Side-chain preferences of a minibinder against a double zinc ribbon domain-containing protein

The binder covers a largely helical surface of a double zinc ribbon domain-containing protein from Sphingomonadales. Tryptophan and tyrosine rings lie there among numerous arginines and lysines, with a stretch of loop alongside.

The target sequence, which may be one domain of the protein, is: MPLLSFLKAVSRPVIDYALPPRCPGCGIIVDAEDAFCLRCWSGMQFLSDPCCARCGLPFDYDMGEDSACGSCLADPPPFDTARAVLAYGDVARRVALRLKYGRRIGLARLIARQMARHVGISDPPPLVVPVPLHRWRLWWRGFNQSALIADHLGKLLGLDVDKHGLQRIRATKPLRAMDPKRRAKAVRGAFALAGNHRFKGRAVILIDDVHTSGATAAACARVLKRGGASSVHLLCWARALPGRDEAAD

The starting design is a 64-residue minibinder: QFEMLRAESIPELESILAQAEEQYAEYLEVTAGQDSRGVRARRRFYRDAMAFIREELRRKRAAQ

In silico complex, binder last:
Amino acid sequence: MPLLSFLKAVSRPVIDYALPPRCPGCGIIVDAEDAFCLRCWSGMQFLSDPCCARCGLPFDYDMGEDSACGSCLADPPPFDTARAVLAYGDVARRVALRLKYGRRIGLARLIARQMARHVGISDPPPLVVPVPLHRWRLWWRGFNQSALIADHLGKLLGLDVDKHGLQRIRATKPLRAMDPKRRAKAVRGAFALAGNHRFKGRAVILIDDVHTSGATAAACARVLKRGGASSVHLLCWARALPGRDEAAD
Amino acid sequence: QFEMLRAESIPELESILAQAEEQYAEYLEVTAGQDSRGVRARRRFYRDAMAFIREELRRKRAAQ
């Protein structure tokens, strides 16, 4: 089994310095590391206030502090807040896939830096918790991109990262091919807490790279709340907006 | 290389196969136009894993 760790080290720092910096969205050469080209940058829709106090859905007008969208009023999610850096679109999709399958060392750091602007300060400080992957990803040699983002975010902000307390204990089929009722059923019981978890009385920042239908985040938030987390705050890099892109896990 | 999969149930193997098919399709998209040894090896890894799972499913279904 020793060769697995060698294969993970293929992307050496010397190789990275010898290659010109490339746009994370399309791969053309750019002037600086972690810089998007003008076309990709102009194709990104950054999300900000005013937005739904619960799920972060953008509003056209300032609706007053703590206003919730109609969907959150009708069916409140189990997480207390959700925020995203971007609306999901072609550029965000390409970057997320490059993080998953590419060898861009700086992508997770870039994403974490952008996400850091959305982290609130609390006392005691929140725990940063990535959405876990199931163990079958090990032999696909996939990284947990959310864990990598969480590590960079924790380092940047001086926050503790807990990668082991929330666990994915069951494999599921890809959720985007399912209707909403089937998605909720498919993730039921897929997450559990470690017996020695640290979530009781703590605010949790739940990290994912892309938030779509919210079924996975909702399942995680329910488990964290049952474990005694005082609040759960979803933070993702990109989110789907209603009437747009397909669901993803 | 894939022997650990023989311990999995039919429903679990079906889920794992569906995940592998999705991941392979995403990998092909990300690596479109690339032809390095690493890309070819990774594409072959996905194909070999899916073939192994399909054979194991056939074997387990026949034993029911």

All structures and outcomes here are computed rather than measured, so every effect on binding is a prediction. At the start, the binder's second helix runs past target Y101, W140 and the loop around T172, while its third helix meets target W139 and W140. Each design is made from and compared with the baseline, the best design up to that point.

1. Q23A is predicted to be neutral. In the second helix, glutamine rests against target Y101 and W140, whereas alanine reaches only Y101. The tryptophan contact from this position therefore seems dispensable. The starting design remains the baseline.

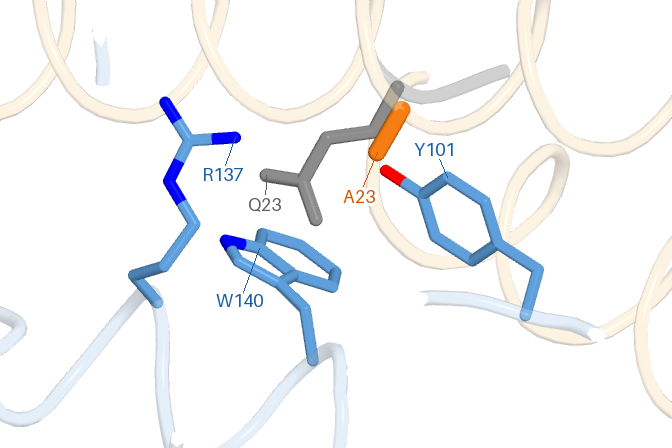
Binder mutation Q23A, with the old side chain in gray, the new one in orange, and target Y101, R137 and W140 in blue. These views use one predicted model apiece and draw its polar contacts as dashes; the discussion ignores those that don't recur across predictions.

2. Y46F leaves predicted binding about the same and is not kept. Either ring lies against target W140 from the third helix, suggesting that the tyrosine hydroxyl adds little in this baseline.

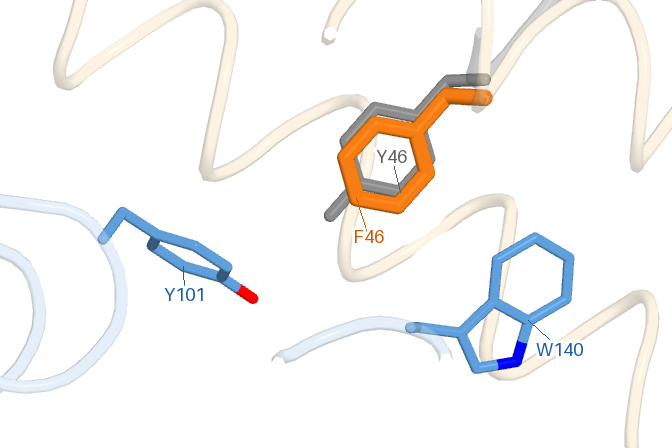
Binder mutation Y46F with target Y101 and W140.

3. V30I is also predicted to be neutral. Valine, late in the second helix, touches target L97 and Y101; isoleucine keeps L97 and trades Y101 for R98. The two branched, nonpolar side chains appear to serve equally well, and valine stays.

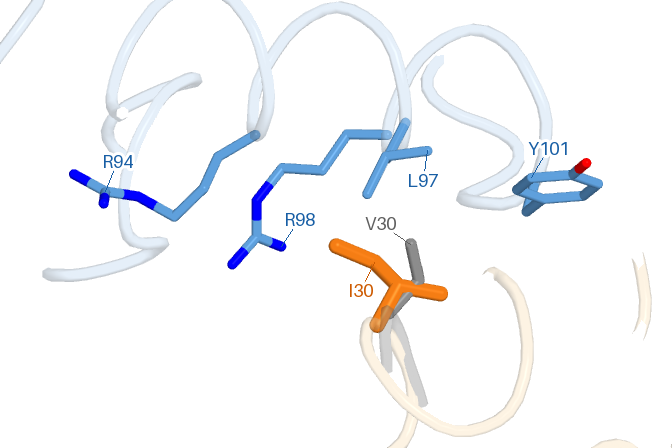
Binder mutation V30I with target R94, L97, R98 and Y101.

4. With S15I, the binder is predicted to bind more tightly. Serine in the second helix contacts only target T172, while isoleucine spreads across A171, T172 and K173. The larger nonpolar side chain probably buries more of this loop's surface. This design becomes the baseline.

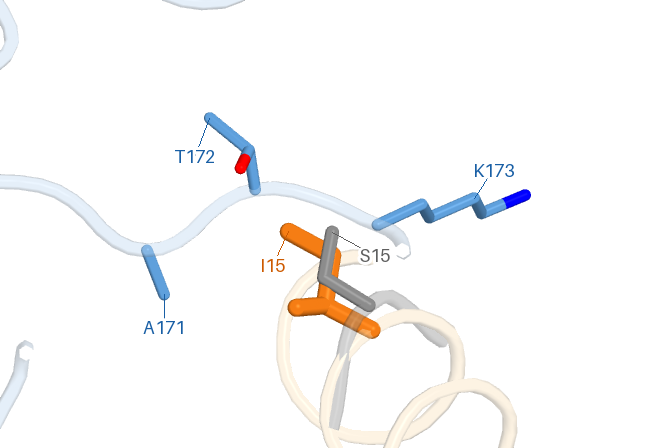
Binder mutation S15I beside target A171, T172 and K173.

5. Together, I15Y and Q19D are predicted to be deleterious. Tyrosine gains target H134 but gives up K173. Aspartate forms a salt bridge with target R137 but lacks glutamine's hydrogen bond to the T172 backbone, and binder E22 loses contact with target P174. A looser hold on the loop may outweigh the gains, which include a hydrogen bond from binder E8 to target W136. Neither mutation can be blamed alone, and both are dropped.

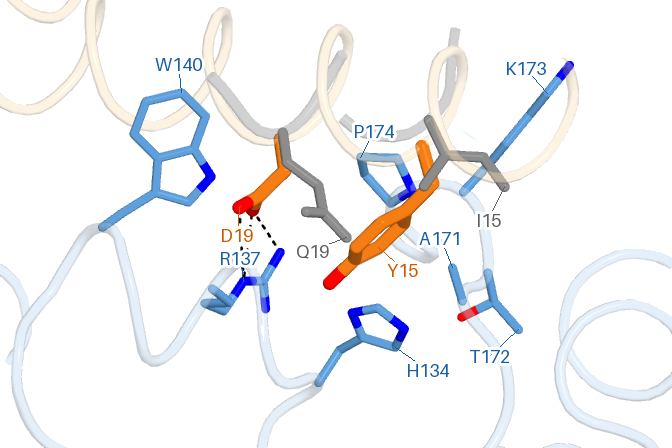
Binder mutations I15Y and Q19D with target H134, R137, W140 and A171 through P174.

6. E8V makes no appreciable difference to predicted binding. This binder loop position loses its salt bridge with target R135 but still touches W136. Binder E12 gains contact with target W136, including a hydrogen bond, while binder F45 parts from target W139. These changes may offset one another, and glutamate is retained.

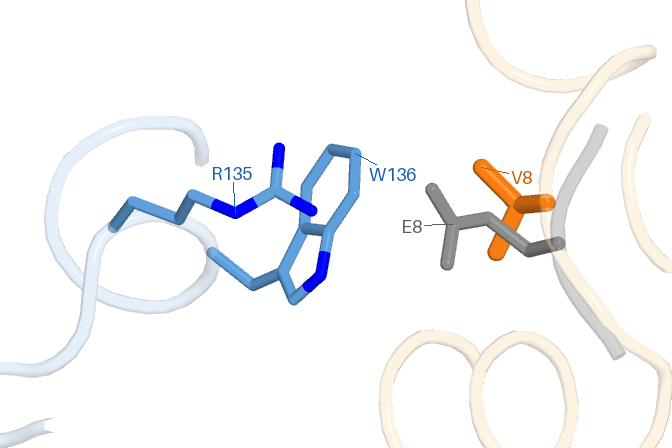
Binder mutation E8V near target R135 and W136.

7. E8A is likewise predicted to be neutral and is not adopted. Alanine keeps neither the bridge to target R135 nor the contact with W136. These interactions apparently contribute little, as is common for salt bridges that compete with water.

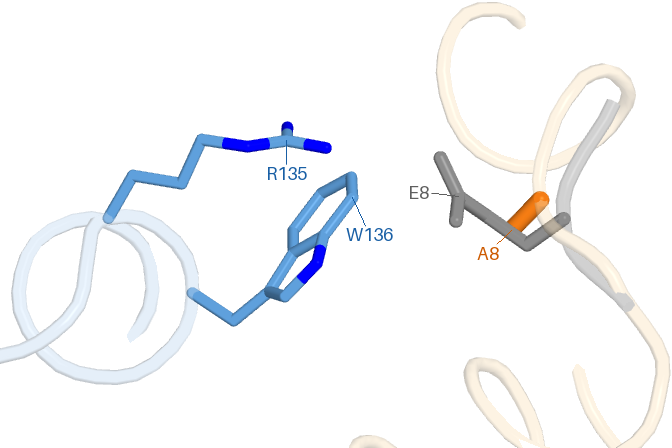
Binder mutation E8A near target R135 and W136.

8. The design combining E12R and R42L is predicted to bind more weakly. In the second helix, a glutamate that only grazes target A171 becomes an arginine close to the similarly charged R135. In the third, leucine loses arginine's hydrogen bond to the target W140 backbone. Repulsion, the missing bond or both could be responsible, and the baseline stands.

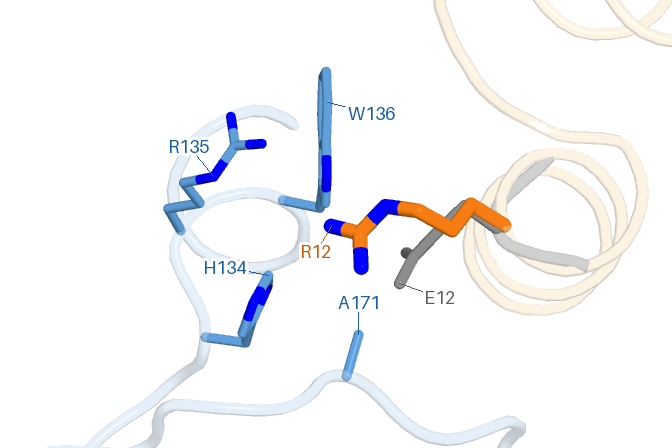
Binder mutation E12R with target H134, R135, W136 and A171.

9. Pairing Q19W with Q23D is predicted to be neutral. Tryptophan preserves the hydrogen bond to the target T172 backbone and adds packing against H134, A171, T172 and P174. Aspartate exchanges glutamine's packing against target Y101 and W140 for a hydrogen bond to Y101 and salt bridges with R137 and R141. The contacts do not explain why this richer network brings no gain, and neither mutation is kept.

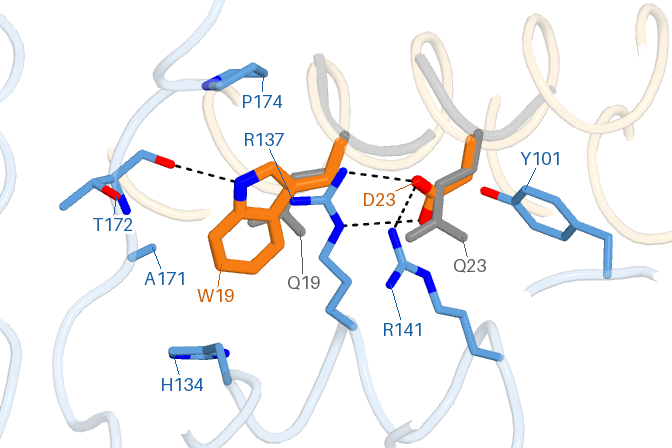
Binder mutations Q19W and Q23D with target Y101, H134, R137, R141, A171, T172 and P174.

10. I16A is predicted to weaken binding. Isoleucine in the second helix spans target W136 and W140, but alanine reaches only W136. Binder M4, F45 and Y46 also lose contacts with target W136, W139 and W140, respectively. Isoleucine stays, its bulk apparently helping to seat the binder against the whole tryptophan cluster.

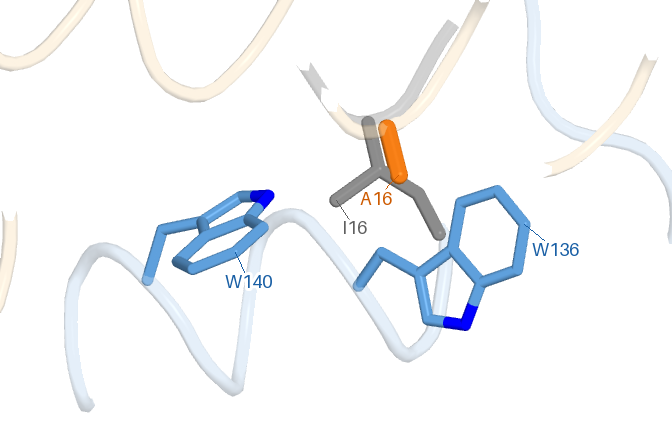
Binder mutation I16A with target W136 and W140.

11. A20K is predicted to be strongly deleterious and is discarded. Alanine in the second helix sits directly against target W140, where a long, charged side chain probably has no room. The mutant cannot be placed reliably on the target, so this reading rests on the baseline structure.

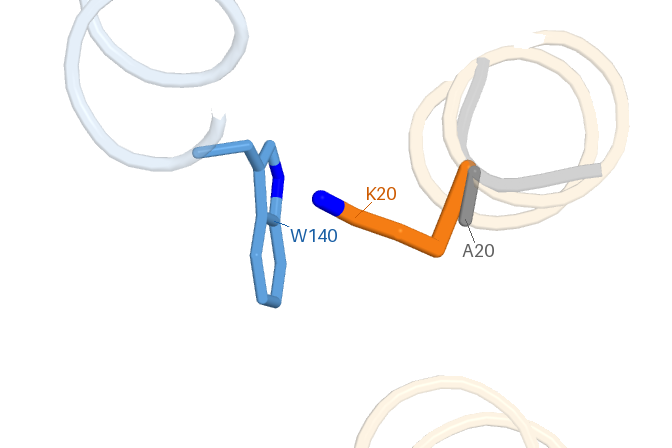
Binder mutation A20K beside target W140.

12. With E12Q and E26P, the binder is predicted to bind much more weakly, and its position is uncertain. In the baseline, binder E12 hardly meets the target, whereas E26 lies against target L97 and Y101, hydrogen-bonds to Y101 and pairs with R176. Proline would remove those polar interactions and could distort the second helix. It is the likelier cause, although it is not tested alone. Neither mutation is carried forward.

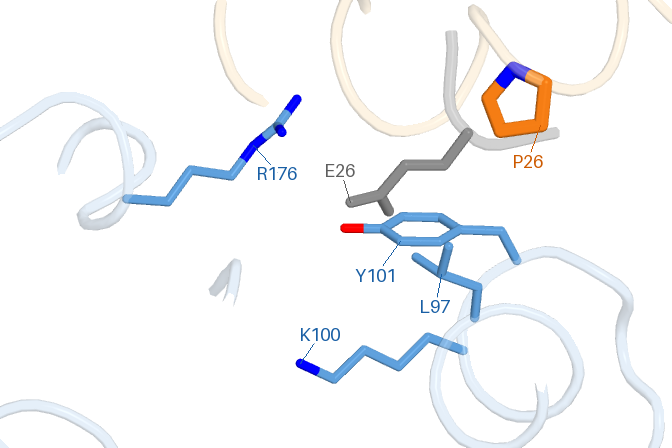
Binder mutation E26P with target L97, K100, Y101 and R176.

13. V30R sharply weakens predicted binding and is rejected. No dependable arrangement of the complex emerges. Valine fits against target L97 and Y101, and isoleucine is tolerated in its place, so arginine plausibly brings too much length and positive charge to a patch bordered by basic residues.

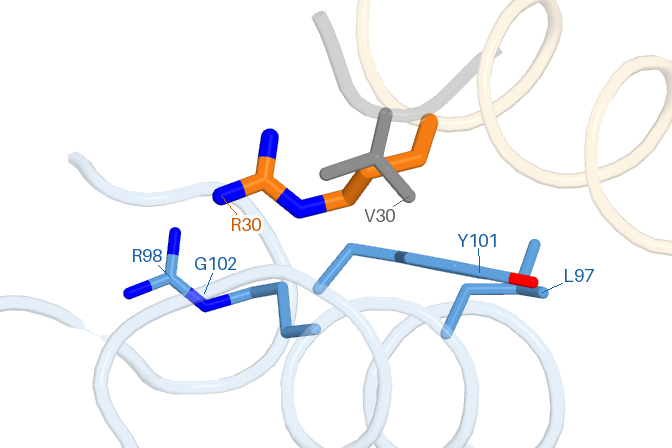
Binder mutation V30R with target L97, R98, Y101 and G102.

14. The combination of E8R and Q23K is predicted to be highly deleterious and is set aside. Its contacts cannot be assigned with confidence. In the baseline, binder E8 pairs with target R135 and binder Q23 hydrogen-bonds to target R141. Since both positions tolerate alanine, repulsion from these arginines is a more plausible cause than lost contacts, though each mutation's share is unknown.

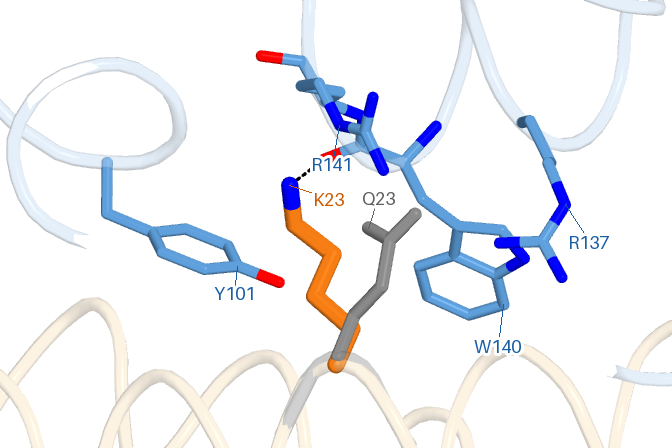
Binder mutation Q23K with target Y101, R137, W140 and R141.

15. With A20G, the binder is predicted to bind much more tightly. Alanine presses against target W140, while glycine only brushes it, so added contact at this position does not explain the gain. Glycine usually costs helix stability, but removing the methyl group may let the tryptophan settle better among neighboring binder residues, a reading consistent with the lysine result. This design becomes the baseline.

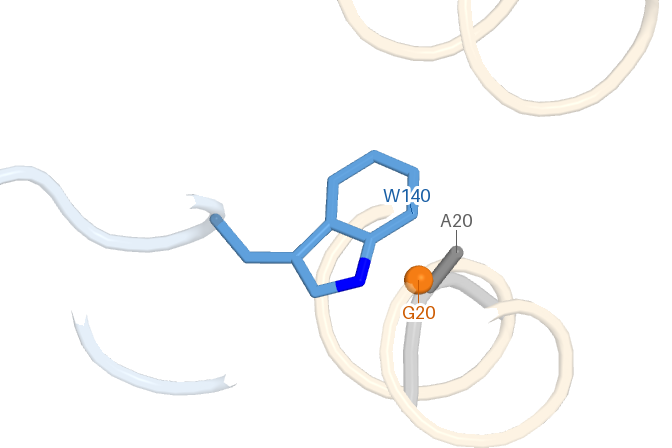
Binder mutation A20G beside target W140.

16. Q34D is predicted to be neutral, and the baseline is unchanged. In the loop after the second helix, neither glutamine nor aspartate makes a persistent contact with the target.

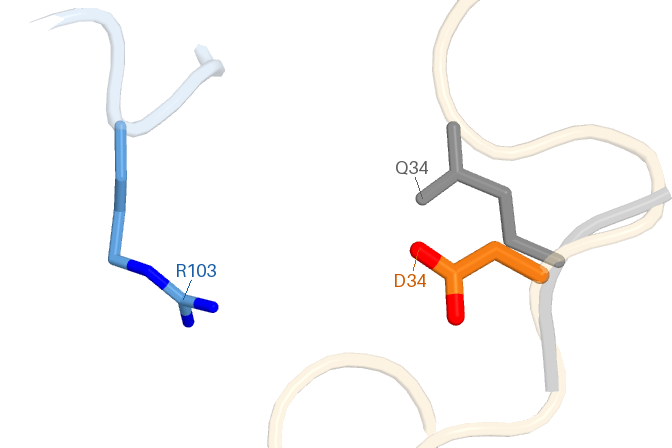
Binder mutation Q34D with target R103.

17. Q23S together with Q34D is predicted to be beneficial, and both are kept. Serine gives up glutamine's contacts with target R141 but stays against Y101 and gains a backbone hydrogen bond with it. Aspartate now forms a salt bridge with target R103, which binder V30 and T31 also touch. The smaller residue at position 23 may let this end of the helix approach more closely. Because Q34D alone is neutral, the gain appears to require Q23S, but whether serine would suffice is untested.

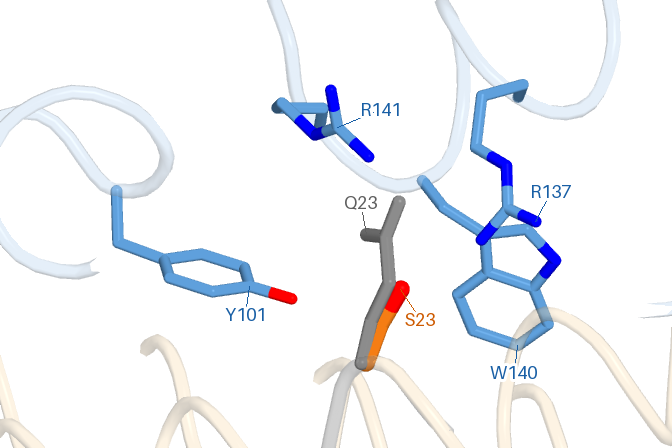
Binder mutation Q23S with target Y101, R137, W140 and R141.

The best design overall carries S15I, A20G, Q23S and Q34D. Its interface is modelled with confidence, and it is predicted to bind much more tightly than the starting design.

Its sequence is: QFEMLRAESIPELEIILAQGEESYAEYLEVTAGDDSRGVRARRRFYRDAMAFIREELRRKRAAQ

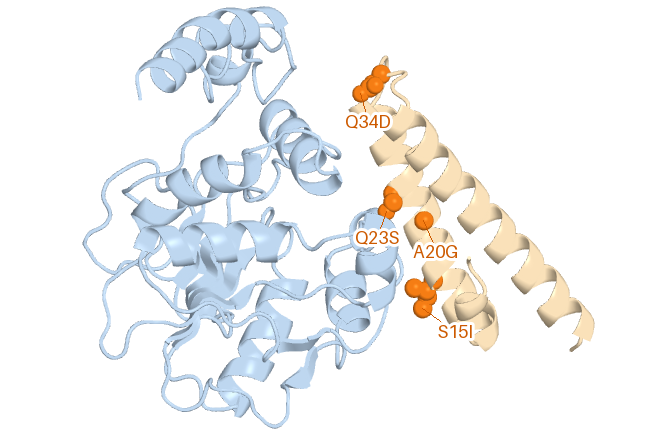
The final complex, with the target in pale blue, the binder in pale orange and the side chains that differ from the start as orange spheres.

The predictions favor a binder that surrounds target W140 with hydrophobic side chains without crowding it. Binder I16, F45, Y46, A49 and I53 supply that packing, with bulk preferred at position 16, either tyrosine or phenylalanine acceptable at 46, and glycine best at 20. Along the target loop around T172, they favor isoleucine at binder position 15 and possibly a backbone-binding hydrogen-bond donor at 19. Near target L97, Y101 and R103, they favor retaining binder E26, a branched nonpolar residue at 30, and serine at 23 paired with aspartate at 34.

The changes to avoid are those that bring long, positive side chains toward this basic surface, shrink binder I16 or put proline in the second helix. Binder R42, which hydrogen-bonds to the target backbone, appears worth keeping despite its charge. Salt bridges alone are an unreliable guide, since the one at binder position 8 can be removed, and others added at 23, with little change in predicted binding.